A leucine at the start of a helix, just past a loop rich in glutamates, is the landmark of this site on bacterial GDP-mannose pyrophosphatase. The binder is a helical miniprotein of 93 residues. All structures and binding outcomes here are computed predictions, and none has been measured.

Target sequence: MSDEGQESDQTIIERRFIRLVQRGRWEFVQRVNTTGVVCLFPLTVDQRVILVEQYRPPVEATVIEFPAGLAGDIAGQEEELLETAAARELLEETGYQAGQMVALGSTVSSAGLTDEAVDFFLALDLQKVGAGGGDESEKITVHEVPFAEIEDWLEEARQRGCLLDARIYAGLYFITKHIQKNG

Starting binder: SSNDTPAQLAAKTPEGRRKARNARKARKLLHRLRAVLMEISHDANDPGKKAGFRAQLADIQAQLEALVAEGDGNPEPERMLRRIEKLREQYLQ

Co-folded model of the target and the binder:
């Protein structure tokens, strides 16, 4: 396969929220009209982690996740900074406001399927200011889990039939490092 | 191939190939801009880094302006330019 294909992206089909793109011999998906994805690892002062639970149609299951969402996908807010998007998603999904956000870097979502990157934030000094639960089209259950119990809690969720998002383990890593550094 | 749709045939013209190359360039610039945004989020109050952020944004901006001037209908370069303007106003004055 020649390198010429690697320097061009051909849109095969574009729908409202995603497009299929060809780059050389690779076919992959991009999100339409977003700046990126943010994911938050919220930790309370008494060391509880804030997780969300929601049904995900593509996997036909309830999934345990850290709060996450799209940046730059809201009309009139296309210029939104990633930290601002992270704060908004945290509030909307969980009802928490963070007094401090710490940027932790980027990862890829699924590099064989998409060129999407996810930016991680540690969310600290949390205050509960609303109910959370997402917007009208989302049904999100918020869980406040003591970090010391997190592994058993996640196993119990699996036993109930929940799937775990892979970023759960990234969050456990970063939260563990934070607690060790500041403990 | 002989089974190409009209859209696939349009993509094989010189104009279509240029459009596809420009889409790739825009995507590379989006990833660069995202990386700069993350660095600004981490180091916004470090005066020693502001000149570097300005230089990176200026380079990205120049390339985005060239893409907008080609006028191929892709809205992402213009969106990214508005975002660079907001970054300068809010963090790099």
């Amino acid at each position: 396969m020649s390198d010429e294909g690697q320097e061009s992206d051909q849109t095969i089909i574009e729908r409202r929220f995603i497009r299929l793109v060809q780059r050389g011999r690779w076919e992959f998906v991009q999100r339409v009209n977003t700046t990126g994805v943010v994911c938050l690892f919220p930790l309370t002062v008494d060391q509880r982690v804030i997780l969300v639970e929601q049904y995900r149609p593509p996997v036909e299951a309830t999934v345990i996740e850290f709060p996450a969402g799209l940046a730059g996908d809201i009309a009139g807010q296309e210029e939104e900074l990633l930290e601002t998007a992270a704060a908004r998603e945290l509030l909307e999904e969980t009802g928490y406001q963070a007094g401090q956000m710490v940027a932790l870097g980027s990862t890829v979502s699924s590099a064989g399927l998409t060129d999407e990157a996810v930016d991680f934030f540690l969310a600290l000094d949390l205050q509960k200011v609303g109910a959370g639960g997402g917007d009208e089209s989302e049904k999100i259950t918020v869980h406040e889990v003591p970090f010391a119990e997190i592994e058993d809690w996640l196993e119990e969720a699996r036993q109930r039939g929940c799937l775990l998002d892979a970023r759960i383990y990234a969050g456990l890593y970063f939260i563990t490092k934070h607690i060790q550094k500041n403990g | 191939s002989s089974n190409d749709t009209p859209a696939q045939l349009a993509a094989k013209t010189p104009e279509g190939r240029r459009k596809a190359r420009n889409a790739r360039k825009a995507r590379k610039l989006l990833h660069r801009l995202r990386a700069v945004l993350m660095e600004i989020s981490h180091d916004a109050n470090d005066p020693g880094k502001k000149a570097g952020f300005r230089a990176q944004l200026a380079d990205i901006q120049a390339q985005l302006e060239a893409l907008v001037a080609e006028g191929d209908g892709n809205p992402e370069p213009e969106r990214m330019l508005r975002r660079i303007e907001k970054l300068r106003e809010q963090y790099l004055q």

## Trial 1: positions 44 and 83

Q: What happens to affinity when A44R and R83S are introduced into the binder?

A: Predicted affinity rises, and both changes are kept. Binder Arg83 hydrogen-bonds to target Thr35 and the Glu80 backbone, whereas Ser83 only grazes target Glu79. In a binder loop, Arg44 brushes target Leu81 where alanine had no lasting contact. Elsewhere, binder Arg27 gains hydrogen bonds to the target backbone at Arg31 and Thr34. The binder may settle better without the long Arg83, but neither change is tested alone.

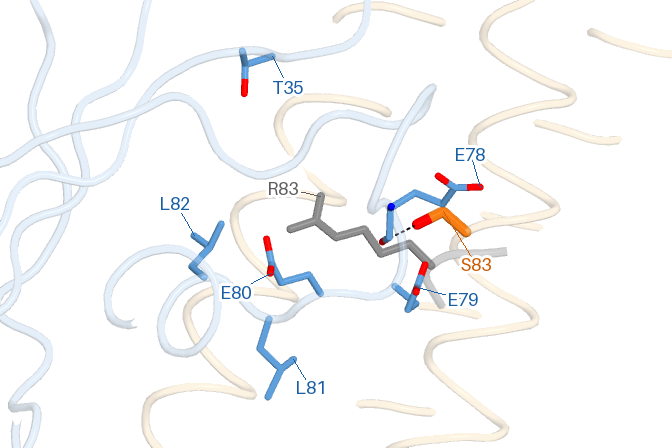
R83S near target Thr35, Glu79 and Glu80, with the old side chain gray, the new one orange and target residues blue. Only one of the repeated predictions is pictured each time, with dashes for its possible hydrogen bonds; the description keeps to bonds found in a majority of the models.

## Trial 2: positions 34 and 76

Q: Would a variant with R34Y and E76T bind more weakly or more strongly than the best design so far?

A: Much more weakly, the prediction says, with no reliable placement on the target. Binder Arg34, on helix 2, had paired with target Asp119 and hydrogen-bonded to the backbone of Val37 and Ala71. Binder Glu76 had formed a salt bridge with target Arg19. Both charges vanish, so either loss could matter.

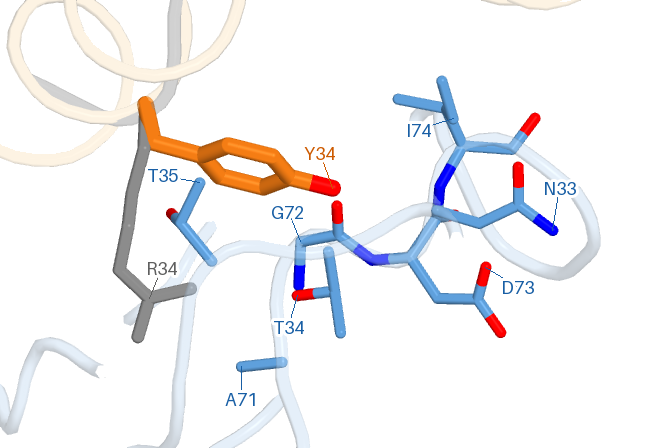
R34Y overlaid on the earlier pose, near target Thr35 and Ala71.

## Trial 3: position 34

Q: Does R34M help, hurt or make no difference?

A: It hurts predicted binding badly, leaving no convincing complex. Methionine is long and flexible, but cannot reproduce arginine's salt bridge to target Asp119 or its hydrogen bonds to the target backbone. The position appears to need arginine's charged tip.

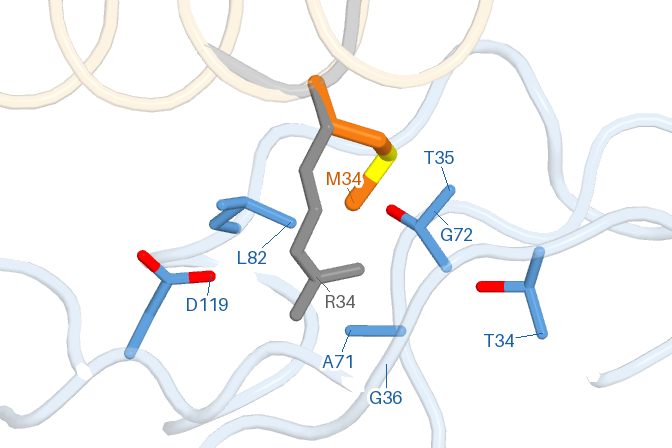
R34M overlaid on the earlier pose, near target Ala71, Leu82 and Asp119.

## Trial 4: position 38

Q: Does M38W affect how the binder binds?

A: It seems to: modelled binding weakens. Binder Met38 lies against target Leu82 and the strand residues Ala103, Gly105, Asp119 and Phe121. Tryptophan misses Phe121, and binder Arg34 loses its hydrogen bond to target Ala71. The rigid ring probably fits this surface less well than a flexible chain.

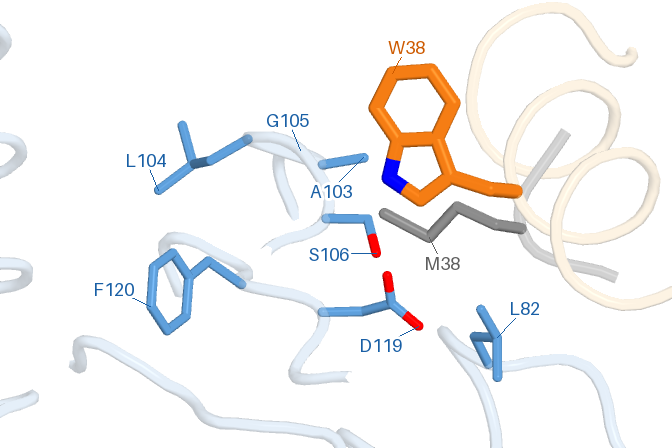
M38W beside target Leu82, Ala103, Gly105 and Asp119.

## Trial 5: positions 86 and 87

Q: True or false: K86E with L87R strengthens binding?

A: False; predicted binding is far weaker, and no dependable pose emerges. On binder helix 4, Lys86 had formed a salt bridge with target Glu78, and both it and Leu87 had rested on target Glu79. A negative charge facing this acidic loop is a plausible cause, though L87R may contribute.

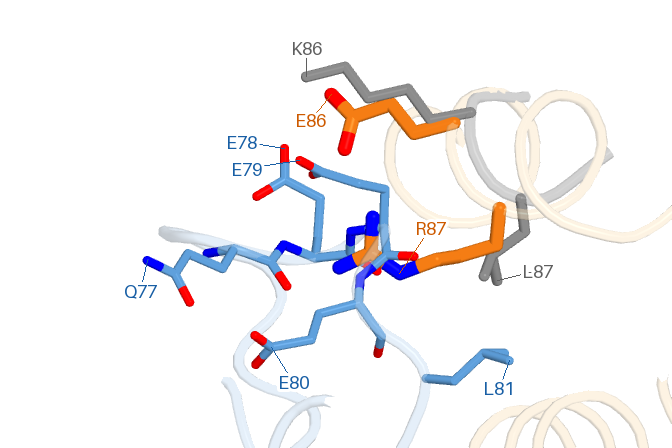
K86E and L87R overlaid on the earlier pose, near target Glu78, Glu79 and Leu81.

## Trial 6: positions 76 and 91

Q: How would E76S and Y91W change the interaction?

A: They are expected to weaken it greatly, leaving the binder's position uncertain. Binder Glu76 had engaged target Arg19, Ile74 and the Asn33 backbone, while binder Tyr91 had leaned on target Leu81. The lost charge, the larger ring or both could be responsible.

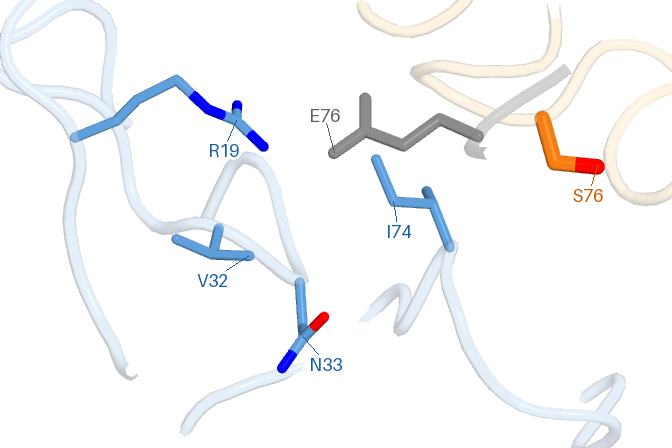
E76S near target Arg19, Asn33 and Ile74.

## Trial 7: position 37

Q: What happens to affinity with L37E?

A: Computed affinity rises sharply, and the change is carried forward. Binder Leu37 touches target Leu82; glutamate keeps that contact, reaches Leu81 and hydrogen-bonds to the Leu82 backbone. Backbone NH groups at the start of a helix often welcome a carboxylate, which may explain why an acid suits this acidic neighbourhood.

The pose also shifts. Binder Arg34 now hydrogen-bonds to the target's Thr35 backbone and binder Ser41 to target Glu83, while binder Arg27 gives up the bonds gained in trial 1.

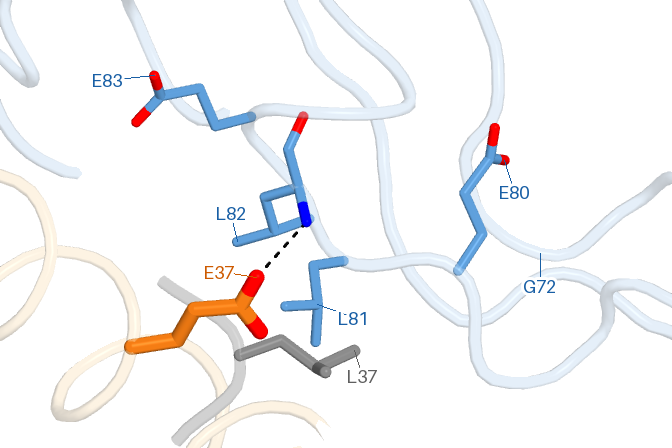
L37E beside target Leu81, Leu82 and Glu83.

## Trial 8: positions 34 and 37

Q: Would R34Y with E37Q bind more weakly or more strongly than the best design so far?

A: Far more weakly, by prediction, and without a trustworthy pose. Binder Arg34 and Glu37 had hydrogen-bonded to the target backbone at Thr35 and Leu82, respectively. Given trial 3, losing arginine may suffice, so glutamine's own effect is unknown.

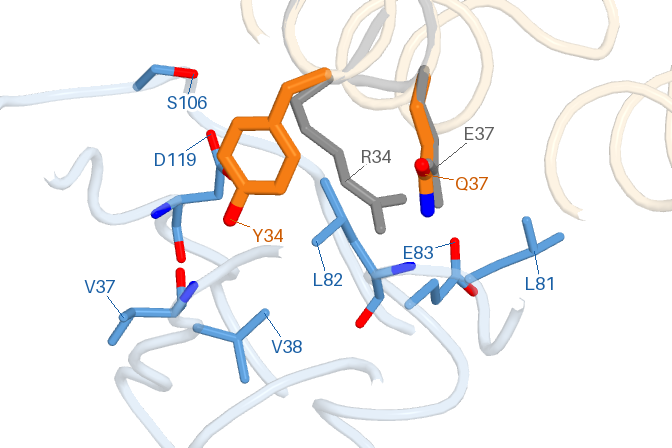
R34Y and E37Q overlaid on the earlier pose, near target Leu81, Leu82 and Asp119.

## Trial 9: position 37

Q: Is E37F helpful, harmful or neutral?

A: Harmful to predicted binding. Phenylalanine still covers target Leu81 and Leu82, but the hydrogen bond to the Leu82 backbone goes. Binder Arg34 also loses its bond to target Thr35 and its contact with Leu82. Nonpolar packing apparently cannot replace glutamate's polar grip.

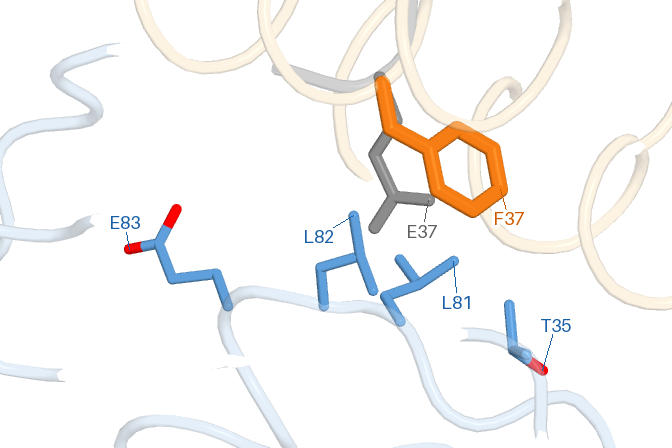
E37F beside target Leu81 and Leu82.

## Trial 10: positions 30 and 34

Q: Do L30R and R34Y affect binding?

A: They seem to: predicted binding weakens severely, with no well-defined complex. Binder Leu30 had nestled against target Thr35, whose backbone binder Arg34 held. An arginine one helical turn away does not rescue R34Y, and may carry its own cost.

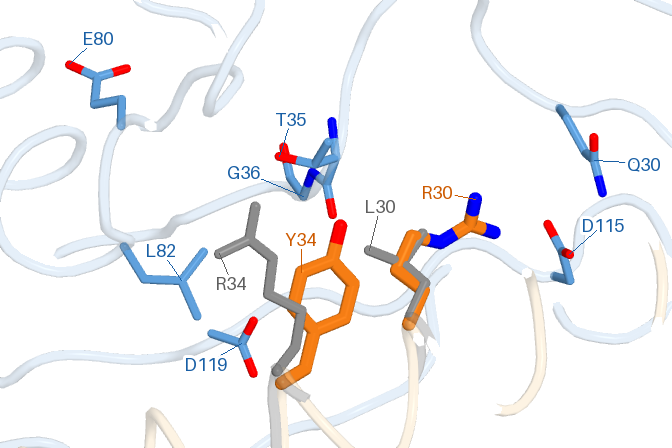
R34Y and L30R overlaid on the earlier pose, near target Thr35 and Leu82.

## Trial 11: positions 82 and 86

Q: True or false: R82I with K86G strengthens binding?

A: False; computed binding is much weaker, and the binder finds no credible placement. Binder Arg82 had formed a salt bridge with target Glu79, and binder Lys86 had lain across target Glu79 and Leu81. Removing positive charge beside the acidic loop probably hurts, and glycine may also loosen the helix.

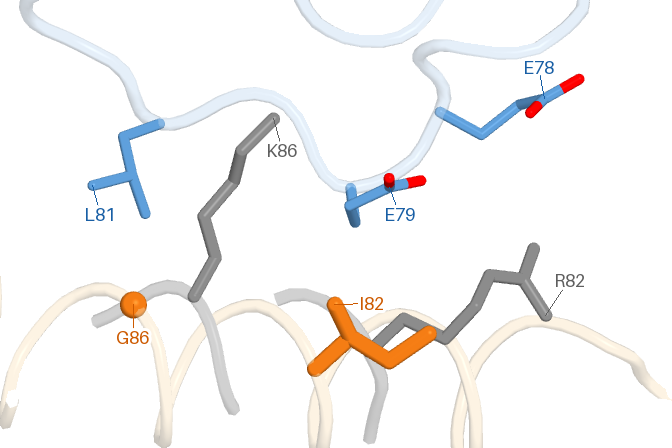
R82I and K86G near target Glu78, Glu79 and Leu81.

## Trial 12: positions 24 and 83

Q: How would R24Y and S83I change the interaction?

A: They are predicted to strengthen it, and both are kept. Like arginine, binder Tyr24 lies against target Glu7, Ser8, Asp9 and Arg23. It forfeits a hydrogen bond to the target's Gln6 backbone but removes a like charge next to Arg23. Binder Ile83 trades serine's hydrogen bond to the target's Glu79 backbone for packing against that residue, and binder Arg34 gains a bond to the target's Glu80 backbone. Less repulsion and closer packing are both plausible reasons, and the trial cannot separate them.

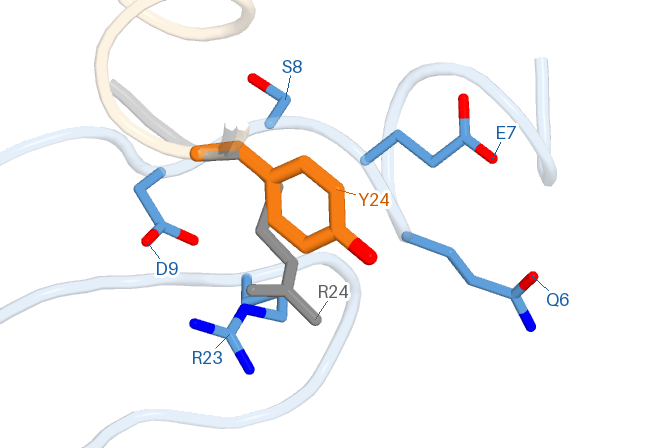
R24Y among target Gln6, Glu7, Ser8, Asp9 and Arg23.

## Trial 13: positions 34 and 37

Q: What happens to affinity when R34Q and E37I are introduced?

A: Modelled affinity falls steeply. Binder Gln34 keeps the hydrogen bond to the target's Thr35 backbone but lacks arginine's hold on the Thr35 side chain, Glu80 and Leu82. Binder Ile37 scarcely reaches target Leu82 and loses the backbone bond. Both losses probably count.

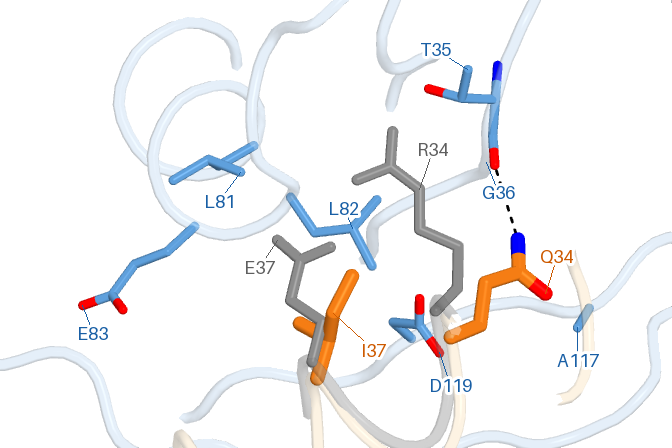
R34Q and E37I near target Thr35, Leu81 and Leu82.

## Trial 14: position 76

Q: Would E76M bind more weakly or more strongly than the best design so far?

A: Probably neither; the predictions are roughly equal, and the change is not kept. Binder Glu76 lost its salt bridge to target Arg19 in trial 12, so there seems little left to disturb. Methionine touches target Thr35 without evident benefit.

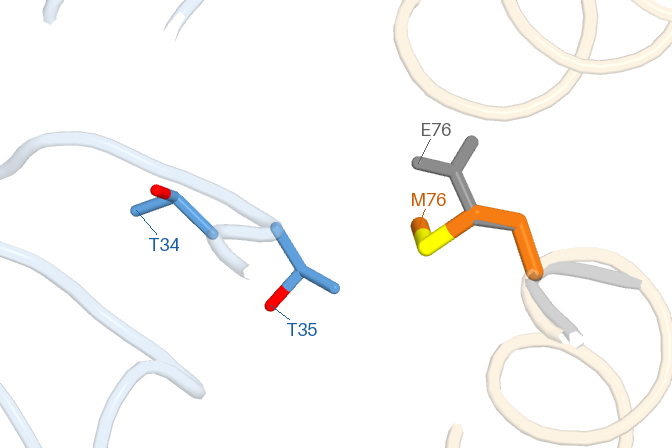
E76M near target Thr34 and Thr35.

## Trial 15: position 71

Q: How does G71K rate: helpful, harmful or neutral?

A: Neutral for predicted binding, so glycine stays. Neither residue makes lasting contact with the target from this binder loop.

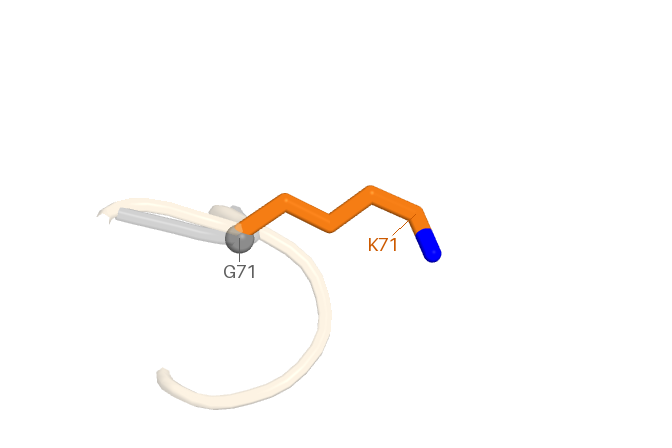
G71K, with no target residue close enough to draw.

## Trial 16: position 91

Q: Does Y91F affect binding?

A: It doesn't appear to in the prediction, and tyrosine stays. Binder Tyr91 hydrogen-bonds to target Glu83, whereas phenylalanine lacks the hydroxyl and only skims target Leu81. That bond seems dispensable.

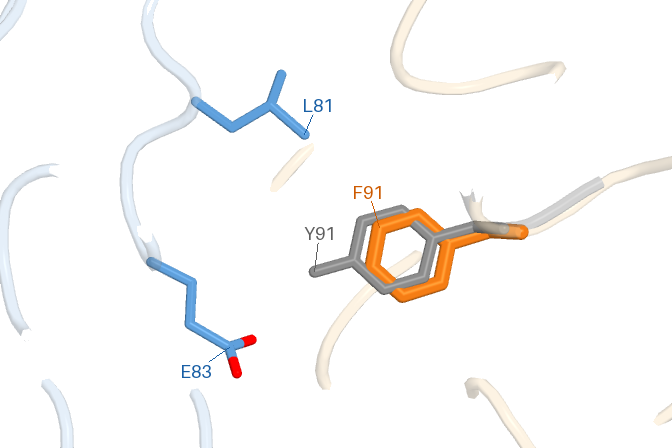
Y91F near target Leu81 and Glu83.

## The resulting design

The best design overall comes from trial 12 and is predicted to bind far better than the start. It carries R24Y, L37E, A44R and R83I, the last by way of serine.

Final binder: SSNDTPAQLAAKTPEGRRKARNAYKARKLLHRLRAVEMEISHDRNDPGKKAGFRAQLADIQAQLEALVAEGDGNPEPERMLRIIEKLREQYLQ

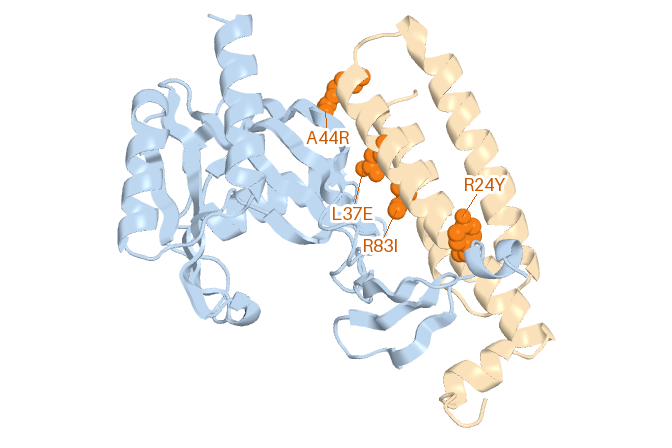
The final complex, with the target pale blue, the binder pale orange and side chains that differ from the start as orange spheres.

## What this target wants

The predictions favor a binder whose helix 2 grips the target backbone around Leu82. Binder Arg34 donates hydrogen bonds to target Thr35 and Glu80, and every variant lacking it fares far worse. At binder position 37, glutamate accepts a backbone hydrogen bond and outranks leucine and phenylalanine. At 38, flexible methionine suits the target's strands better than bulky tryptophan.

On helix 4, they favor keeping Arg82 and Lys86 positive opposite the target's acidic loop, though this rests on paired changes. So does the support for binder Tyr24 beside target Arg23, binder Ile83 against target Glu79, and binder Arg44, which ends up paired with target Glu83. Binder positions 71, 76 and 91 tolerate the single changes tried in the final design.

The predictions argue against replacing Arg34, putting a nonpolar residue at 37, crowding 38 with a large ring, or stripping positive charge from positions 82 and 86.